# Designing a minibinder for an Acinetobacter nickel/cobalt transporter regulator

How can a small helical protein cover greasy side chains while satisfying the polar groups among them? That is the problem posed by this site on a nickel/cobalt transporter regulator from Acinetobacter, where hydrophobic residues on a helix and several strands mix with charges and exposed backbone.

Target sequence: MKKILKISGYLLFVFVIGTSYATAATETRTIRTENGQLVSLGDSYIQLVQNMQQSPISVRNYEWKEGRKQLTTSDPVYLVGNAYYTVTIIDNVIKKIVWDRKI

Starting binder, 76 residues: MKELRKLAIKYMKEFSKLTGKSYKNLLKFYKKLEKLAKTSKKAQLKLYDFINYTQSYVQNGKFLNSEKDFEELLNQ

Predicted starting complex, target first:
Amino acid sequence: MKKILKISGYLLFVFVIGTSYATAATETRTIRTENGQLVSLGDSYIQLVQNMQQSPISVRNYEWKEGRKQLTTSDPVYLVGNAYYTVTIIDNVIKKIVWDRKI
Amino acid sequence: MKELRKLAIKYMKEFSKLTGKSYKNLLKFYKKLEKLAKTSKKAQLKLYDFINYTQSYVQNGKFLNSEKDFEELLNQ
């Protein structure tokens, strides 16, 4: 195994855990960006990057098994207005969006 | 895809200008990763990470997580 490629994974896990608001997170189907564009369930990660026009504030990548299949997941978190949006991307497709209000 | 490549090139050029890192080396790394991403999901995640890191530095003046993590990505 090469050096600690997983350091970013650890830091992201700690950050995401520390910013996780399990009781306040709300599922949604869309993000309306501040310039009026929409990002929705089913969109590609390319569309997310293009339409958000801003970098995420954090990203978590991890792998898990779904039956016999190993899946890769990216969870970028965006601050849009007064809300944190956590976007779950599996295999280049937005599968889940949750948001929580910035305190 | 062509649209993602255009976006990545934009940020690589600005990132190179701001940091002094070689644009040619960044582009070489991106193209290697882009080719691998056609058949490897791990490479796709690295491609997205690369774009997010360069975008974050260009837009915010900060690496997304840390500069060390970005350097480690480049040395994969």
């Amino acid at each position: 195994m090469k050096k600690i490629l997983k350091i970013s994974g650890y830091l992201l896990f700690v950050f995401v855990i520390g910013t996780s608001y399990a009781t306040a997170a709300t599922e949604t189907r869309t993000i309306r960006t501040e310039n009026g564009q929409l990002v929705s369930l089913g969109d590609s990660y390319i569309q997310l990057v293009q339409n958000m026009q801003q970098s995420p504030i954090s990203v978590r990548n991890y792998e898990w098994k779904e039956g016999r299949k190993q899946l890769t997941t990216s969870d970028p978190v965006y601050l849009v207005g007064n809300a944190y949006y956590t976007v779950t991307i599996i295999d280049n497709v937005i599968k889940k969006i949750v948001w929580d209000r910035k305190i | 895809m062509k649209e993602l490549r255009k976006l990545a090139i934009k940020y690589m050029k600005e990132f190179s200008k701001l940091t002094g890192k070689s644009y040619k080396n960044l582009l070489k790394f991106y193209k290697k990763l882009e080719k691998l991403a056609k058949t490897s999901k791990k490479a796709q995640l690295k491609l997205y990470d690369f774009i997010n890191y360069t975008q974050s530095y260009v837009q915010n003046g900060k690496f997304l997580n840390s500069e060390k993590d970005f350097e480690e990505l480049l040395n994969q």

Each variant makes one or more swaps in the running best and is compared with it. All structures, and all verdicts on whether binding rises, falls or holds, are computed rather than measured.

## The early turns of helix 3

What does K to R at position 46 do? Predicted affinity is about the same, and the starting design remains the running best. Neither side chain makes steady contact with the target from this spot on binder helix 3, which probably explains the indifference.

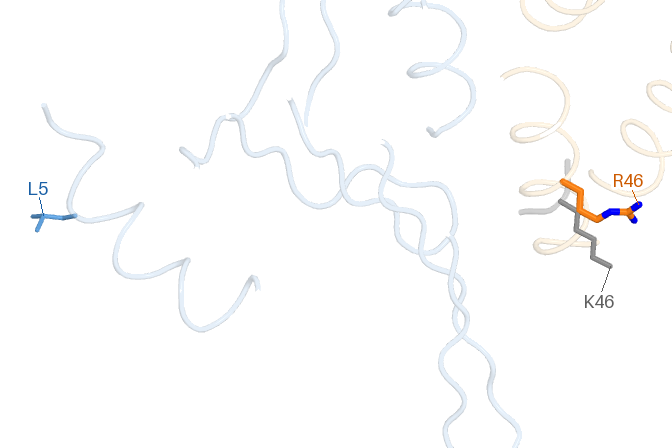
K to R at position 46 is shown with target L5, the old side chain in gray, the new in orange and the target in blue. These views use one predicted model apiece and draw its polar contacts as dashes; the text follows the consensus of the predictions, so the two can differ.

What about reversing a charge, with K to D at position 41? Predicted affinity is far higher, and the swap is carried forward. Binder K41 forms a salt bridge with target D91, whereas D41 pairs with target K69, despite lying near the like charge of D91. The pose shifts: binder Q44 gains a hydrogen bond to the target's D91 backbone, binder L4 meets target Y45, and binder L45 moves from target T72 to L71, while some hydrogen bonds are lost. The benefit may come from this whole rearrangement.

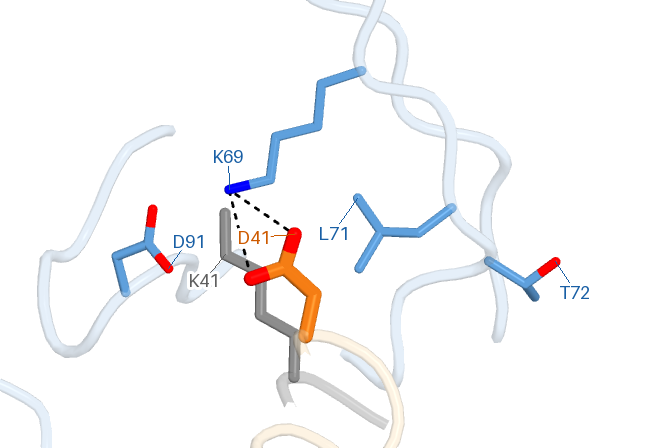
K to D at position 41 is shown with target K69, L71, T72 and D91.

## Helix 1 and positions farther along the chain

How does the binder fare with E to R at position 3 and N to D at position 25? This variant has higher predicted affinity and becomes the running best. On helix 1, binder E3 only grazes target I46, while R3 hydrogen bonds to target Q50. Position 25, on helix 2, has no lasting target contact either way. The new bond is a plausible cause, but neither swap is tested alone.

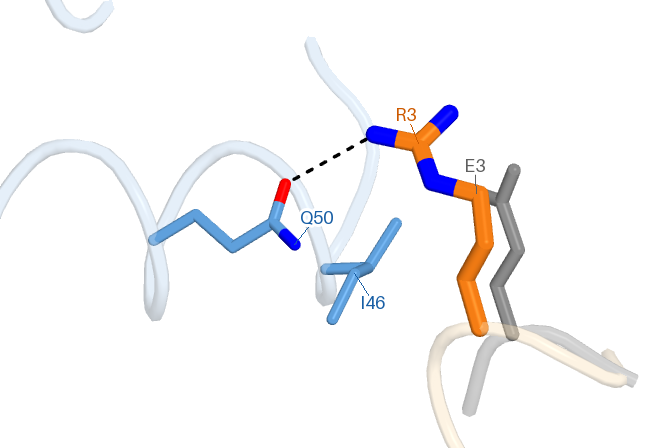
E to R at position 3 is shown with target I46 and Q50.

What follows from L to Y at position 4 with N to Y at position 65? Predicted affinity is far lower. In the running best, binder L4 rests against target Y45 and I46, and binder N65, in the loop after helix 3, hydrogen bonds to the backbone of target V59. The variant cannot be placed reliably on the target. A bulky ring might disrupt either site.

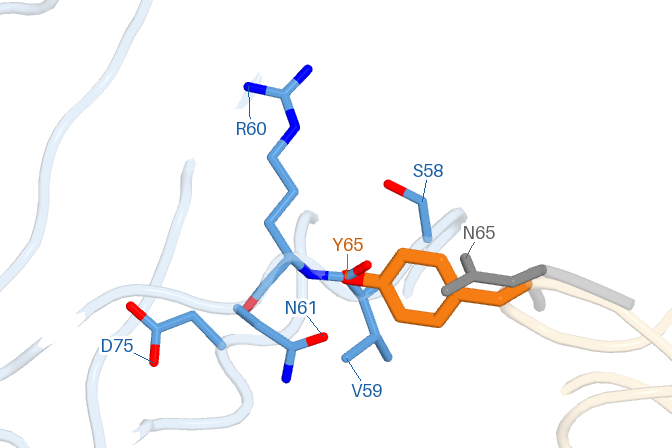
N to Y at position 65 is overlaid on the earlier pose, with target S58, V59, R60, N61 and D75.

And L to V at position 7 with S to V at position 56? The pair gives much lower predicted affinity. Binder L7 ordinarily lies against target I46 and V49, and binder S56 skims target S55 and P56. With no dependable pose for the variant, the cause is uncertain, though valine has less reach than leucine and its branching suits helices poorly.

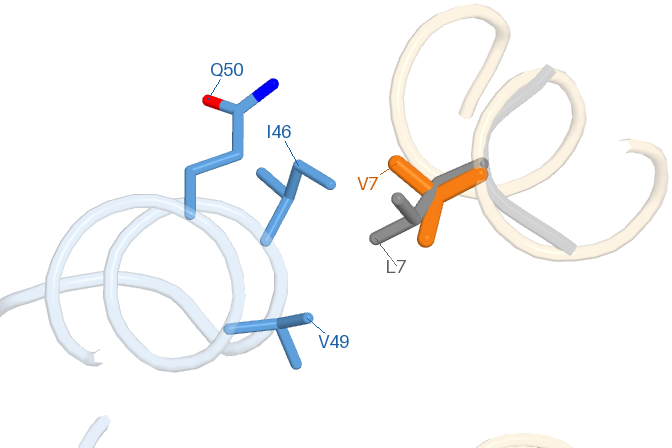
L to V at position 7 is overlaid on the earlier pose, with target I46, V49 and Q50.

## The face of helix 3 and the adjoining loop

What is the effect of L to N at position 45? Predicted affinity ends up far lower. Binder L45 nestles against target L71 and T73. The asparagine touches target T73 and S74 and hydrogen bonds to the T72 backbone, but leaves L71. A new polar bond apparently cannot repay the lost hydrophobic contact.

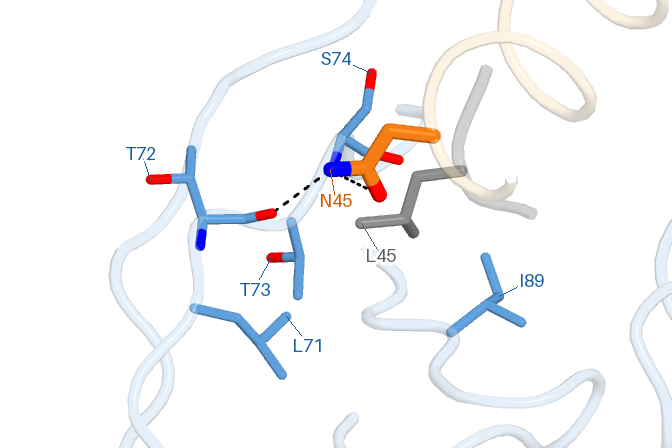
L to N at position 45 is shown with target L71, T72, T73 and S74.

What happens with D to L at position 49 and L to K at position 64? Predicted affinity is much lower, and no trustworthy pose emerges. The swaps remove binder D49, which hydrogen bonds to target S74, and binder L64, which lies across target P56, I57, S58 and V59. Leucine's side chain cannot make that bond, and lysine is costly to bury, so either could be responsible.

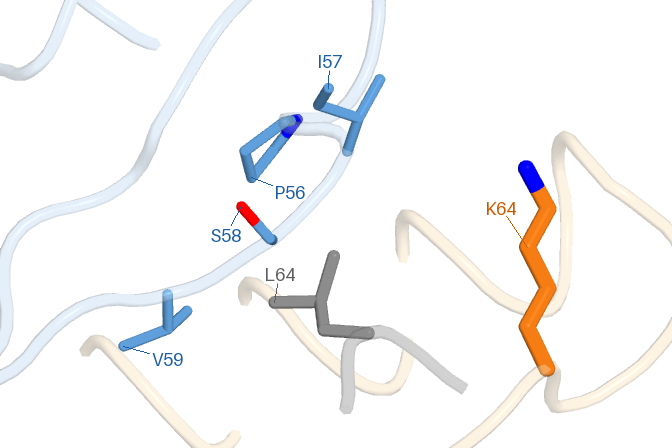
L to K at position 64 is overlaid on the earlier pose, with target P56 through V59.

How does Q to M at position 55 turn out? The variant's predicted affinity is far lower. Binder Q55 leans on target S55, and methionine touches Q54 as well. But the pose shifts: although helix 1 gains some contacts, binder D41 loses target K69, binder Q44 loses its bond to the target's D91 backbone, and binder L4 leaves target Y45. These distant losses seem to outweigh the gains.

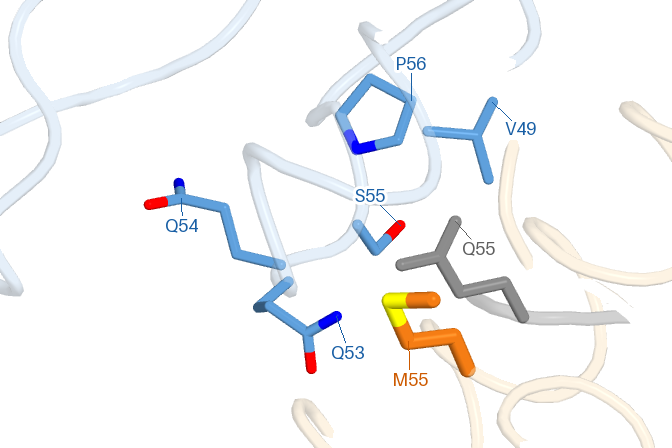
Q to M at position 55 is shown with target Q53, Q54, S55 and P56.

What comes of D to Y at position 41? It leaves predicted affinity far lower, with the binder's placement unresolved. Binder D41 pairs with target K69 and touches L71. Tyrosine would remove the like charge beside target D91, but it gives up the salt bridge and adds bulk, which may matter more.

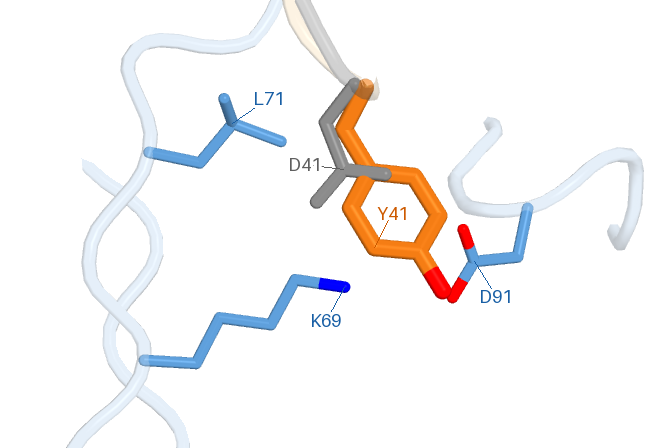
D to Y at position 41 is overlaid on the earlier pose, with target K69, L71 and D91.

What if L to S at position 45 accompanies N to L at position 65? Much lower predicted affinity results, without a reliable pose. Serine is probably too small and polar to replace binder L45 against target L71 and T73, and leucine lacks the amide of binder N65, which bonds to the target's V59 backbone. Their effects cannot be separated.

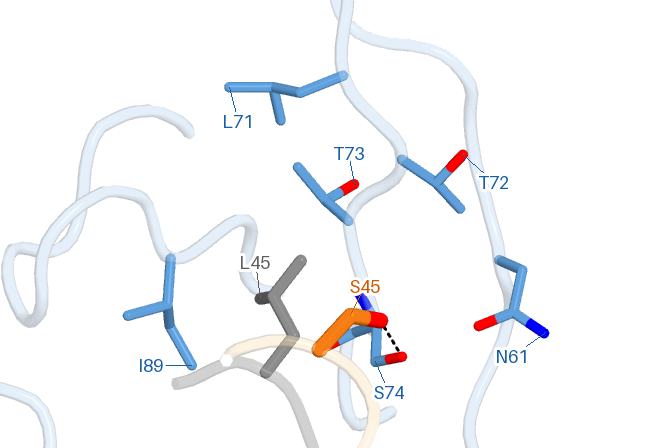
L to S at position 45 is shown with target L71, T72, T73 and I89.

How does the design respond to Y to I at position 48? Predicted affinity is lower. Binder Y48 sits against target Y45 and I89, and its backbone hydrogen bonds to Y45. Isoleucine touches target Y45 and I46, losing I89 and that bond, and the shifted pose breaks the salt bridge from binder D41 to target K69. A flat ring may seat this helix better than a branched chain.

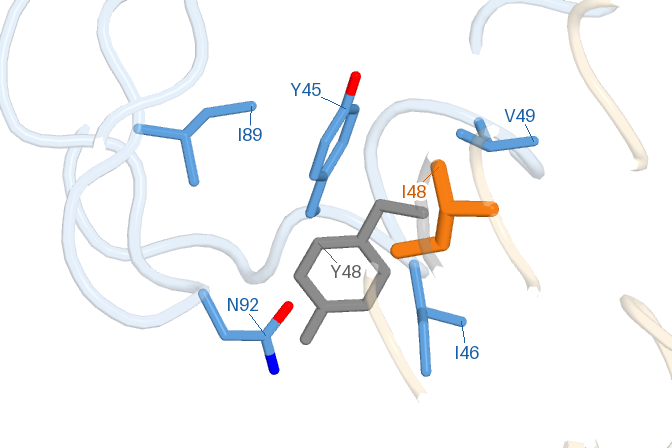
Y to I at position 48 is shown with target Y45, I46 and I89.

## Around the target's helix and loops

What do R to T at position 3 and L to M at position 7 do together? They yield lower predicted affinity. Binder T3 merely brushes target I46, without arginine's bond to Q50, and binder M7 keeps leucine's contact with target V49 but loses I46. Either loss could loosen helix 1 from the target's helix.

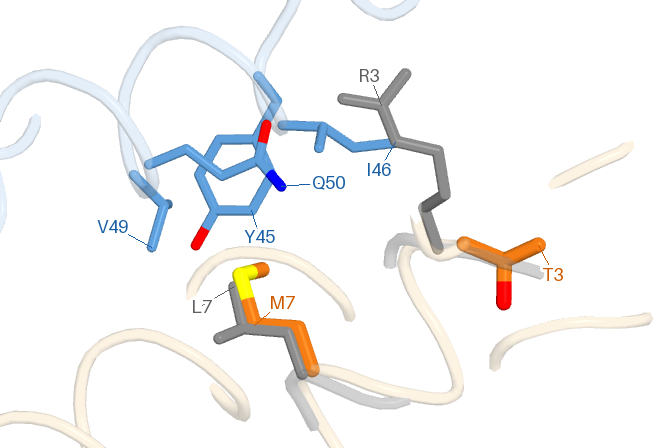
R to T at position 3 and L to M at position 7 are shown with target I46, V49 and Q50.

What about Q to L at position 59 with L to A at position 64? Here predicted affinity is far lower. Binder Q59 hydrogen bonds to the backbone of target Q53 and S55, whereas leucine hardly reaches S55. Binder L64 spans target P56 through V59, whereas alanine meets only S58. Polar and hydrophobic contacts disappear together, so both may contribute.

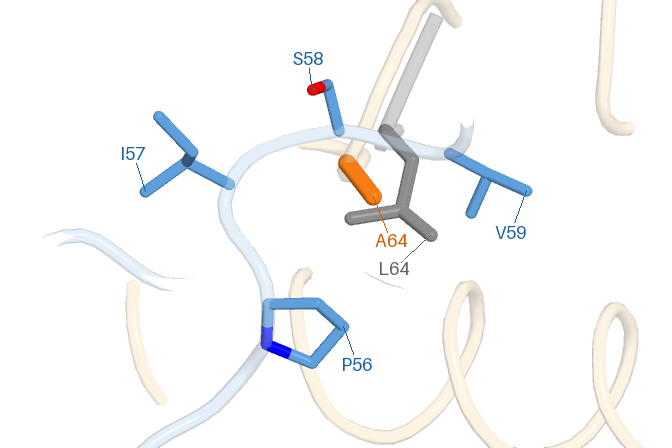
L to A at position 64 is shown with target P56 through V59.

What does removing a hydroxyl, with Y to F at position 48, bring? Predicted affinity is higher, and this variant becomes the running best. Binder F48 keeps tyrosine's contacts with target Y45 and I89, including the hydrogen bond from its own backbone to Y45. Both it and binder Q44 now also press against target N92. The ring may settle more snugly without a polar tip to accommodate.

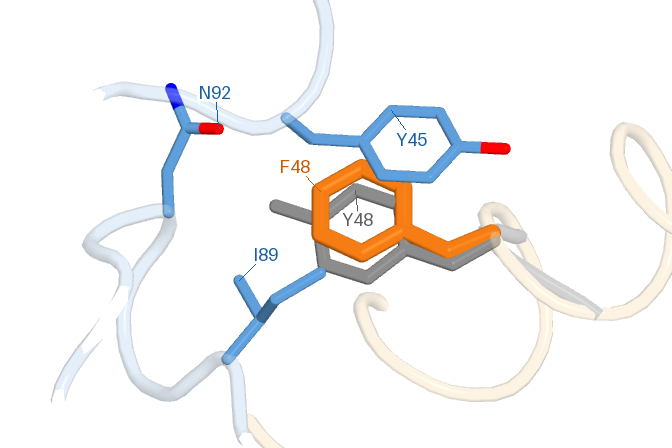
Y to F at position 48 is shown with target Y45, I89 and N92.

## The target's backbone and hydrophobic surface

How does Q to T at position 59 fare? Its predicted affinity is far lower, and its position on the target is uncertain. Threonine can form hydrogen bonds, but it is probably too short to reach the backbone of target Q53 and S55 as binder Q59 does.

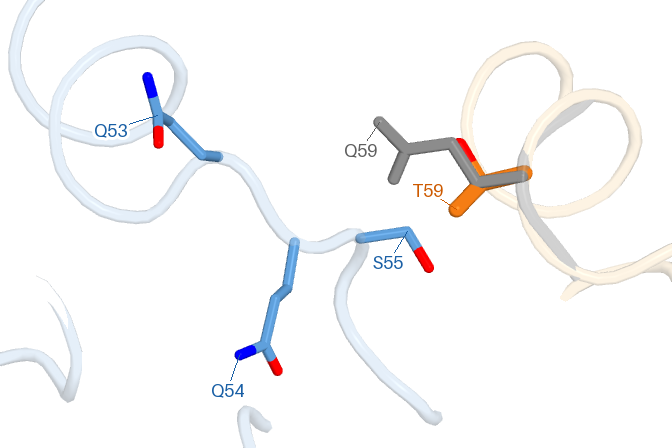
Q to T at position 59 is overlaid on the earlier pose, with target Q53, Q54 and S55.

What happens on lengthening an amide, with N to Q at position 65? Predicted affinity is much lower, and no clear pose is found. Binder N65 bonds to the backbone of target V59. Glutamine offers the same group one carbon farther out, suggesting that this contact depends on exact geometry.

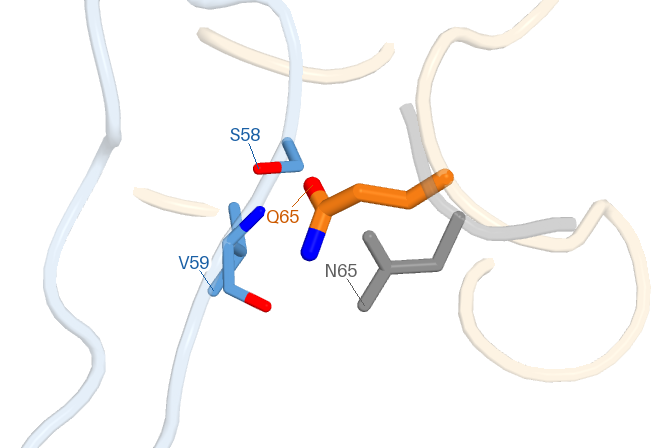
N to Q at position 65 is overlaid on the earlier pose, with target S58 and V59.

And shortening one, with Q to N at position 44? The result is far lower predicted affinity. Binder Q44 lies against target D91 and N92 and hydrogen bonds to their backbone. Asparagine may fall short of that loop, though the variant has no reliable pose to confirm it.

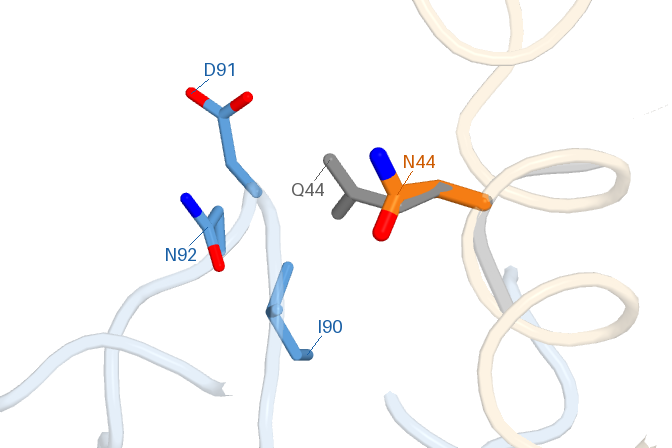
Q to N at position 44 is overlaid on the earlier pose, with target I90, D91 and N92.

What does L to A at position 7 do? Predicted affinity is far lower, with no convincing placement of the binder. Binder L7 covers target I46 and V49, which a lone methyl group probably cannot do. Unlike the earlier paired swaps, this one isolates the importance of position 7.

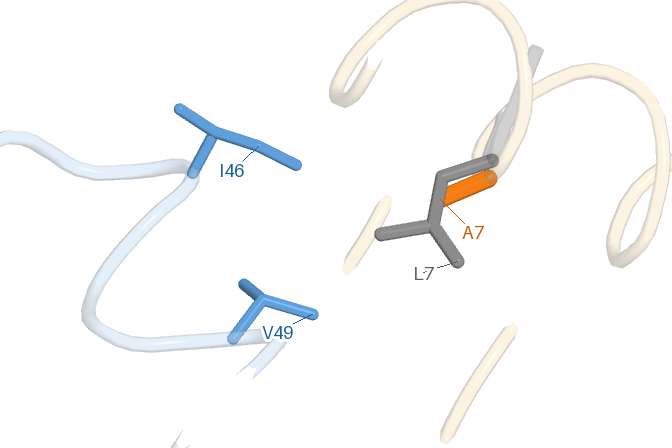
L to A at position 7 is overlaid on the earlier pose, with target I46 and V49.

## The whole interface

The overall best design carries E to R at position 3, N to D at position 25, K to D at position 41 and Y to F at position 48. Its predicted affinity is far higher than that of the start, and its interface is modelled with confidence.

Final sequence: MKRLRKLAIKYMKEFSKLTGKSYKDLLKFYKKLEKLAKTSDKAQLKLFDFINYTQSYVQNGKFLNSEKDFEELLNQ

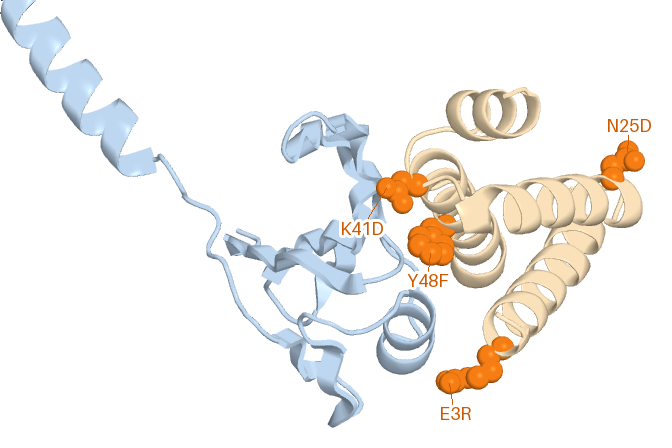
The final complex is shown with the target in pale blue, the binder in pale orange and side chains that differ from the start as orange spheres.

The predictions favor hydrophobic side chains of well-matched size: binder L4 and L7 on the target's Y45, I46 and V49, binder L45 on target L71, and binder L64 across target P56 through V59. The evidence for positions 4 and 64 comes only from paired swaps. Binder position 48 prefers an aromatic ring, with phenylalanine the best of those tried.

Around these, they favor amides of the fitting length to meet target backbone: binder Q44 at target D91 and N92, binder Q59 at target Q53 and S55, and binder N65 at target V59. They also favor aspartate at binder position 41, facing target K69, glutamine at 55, and possibly arginine at 3.

The swaps to avoid, by these predictions, are those that shrink the interface leucines or make them polar, change the reach of those amides, put methionine at position 55, or replace the aspartate at 41 with a bulky ring.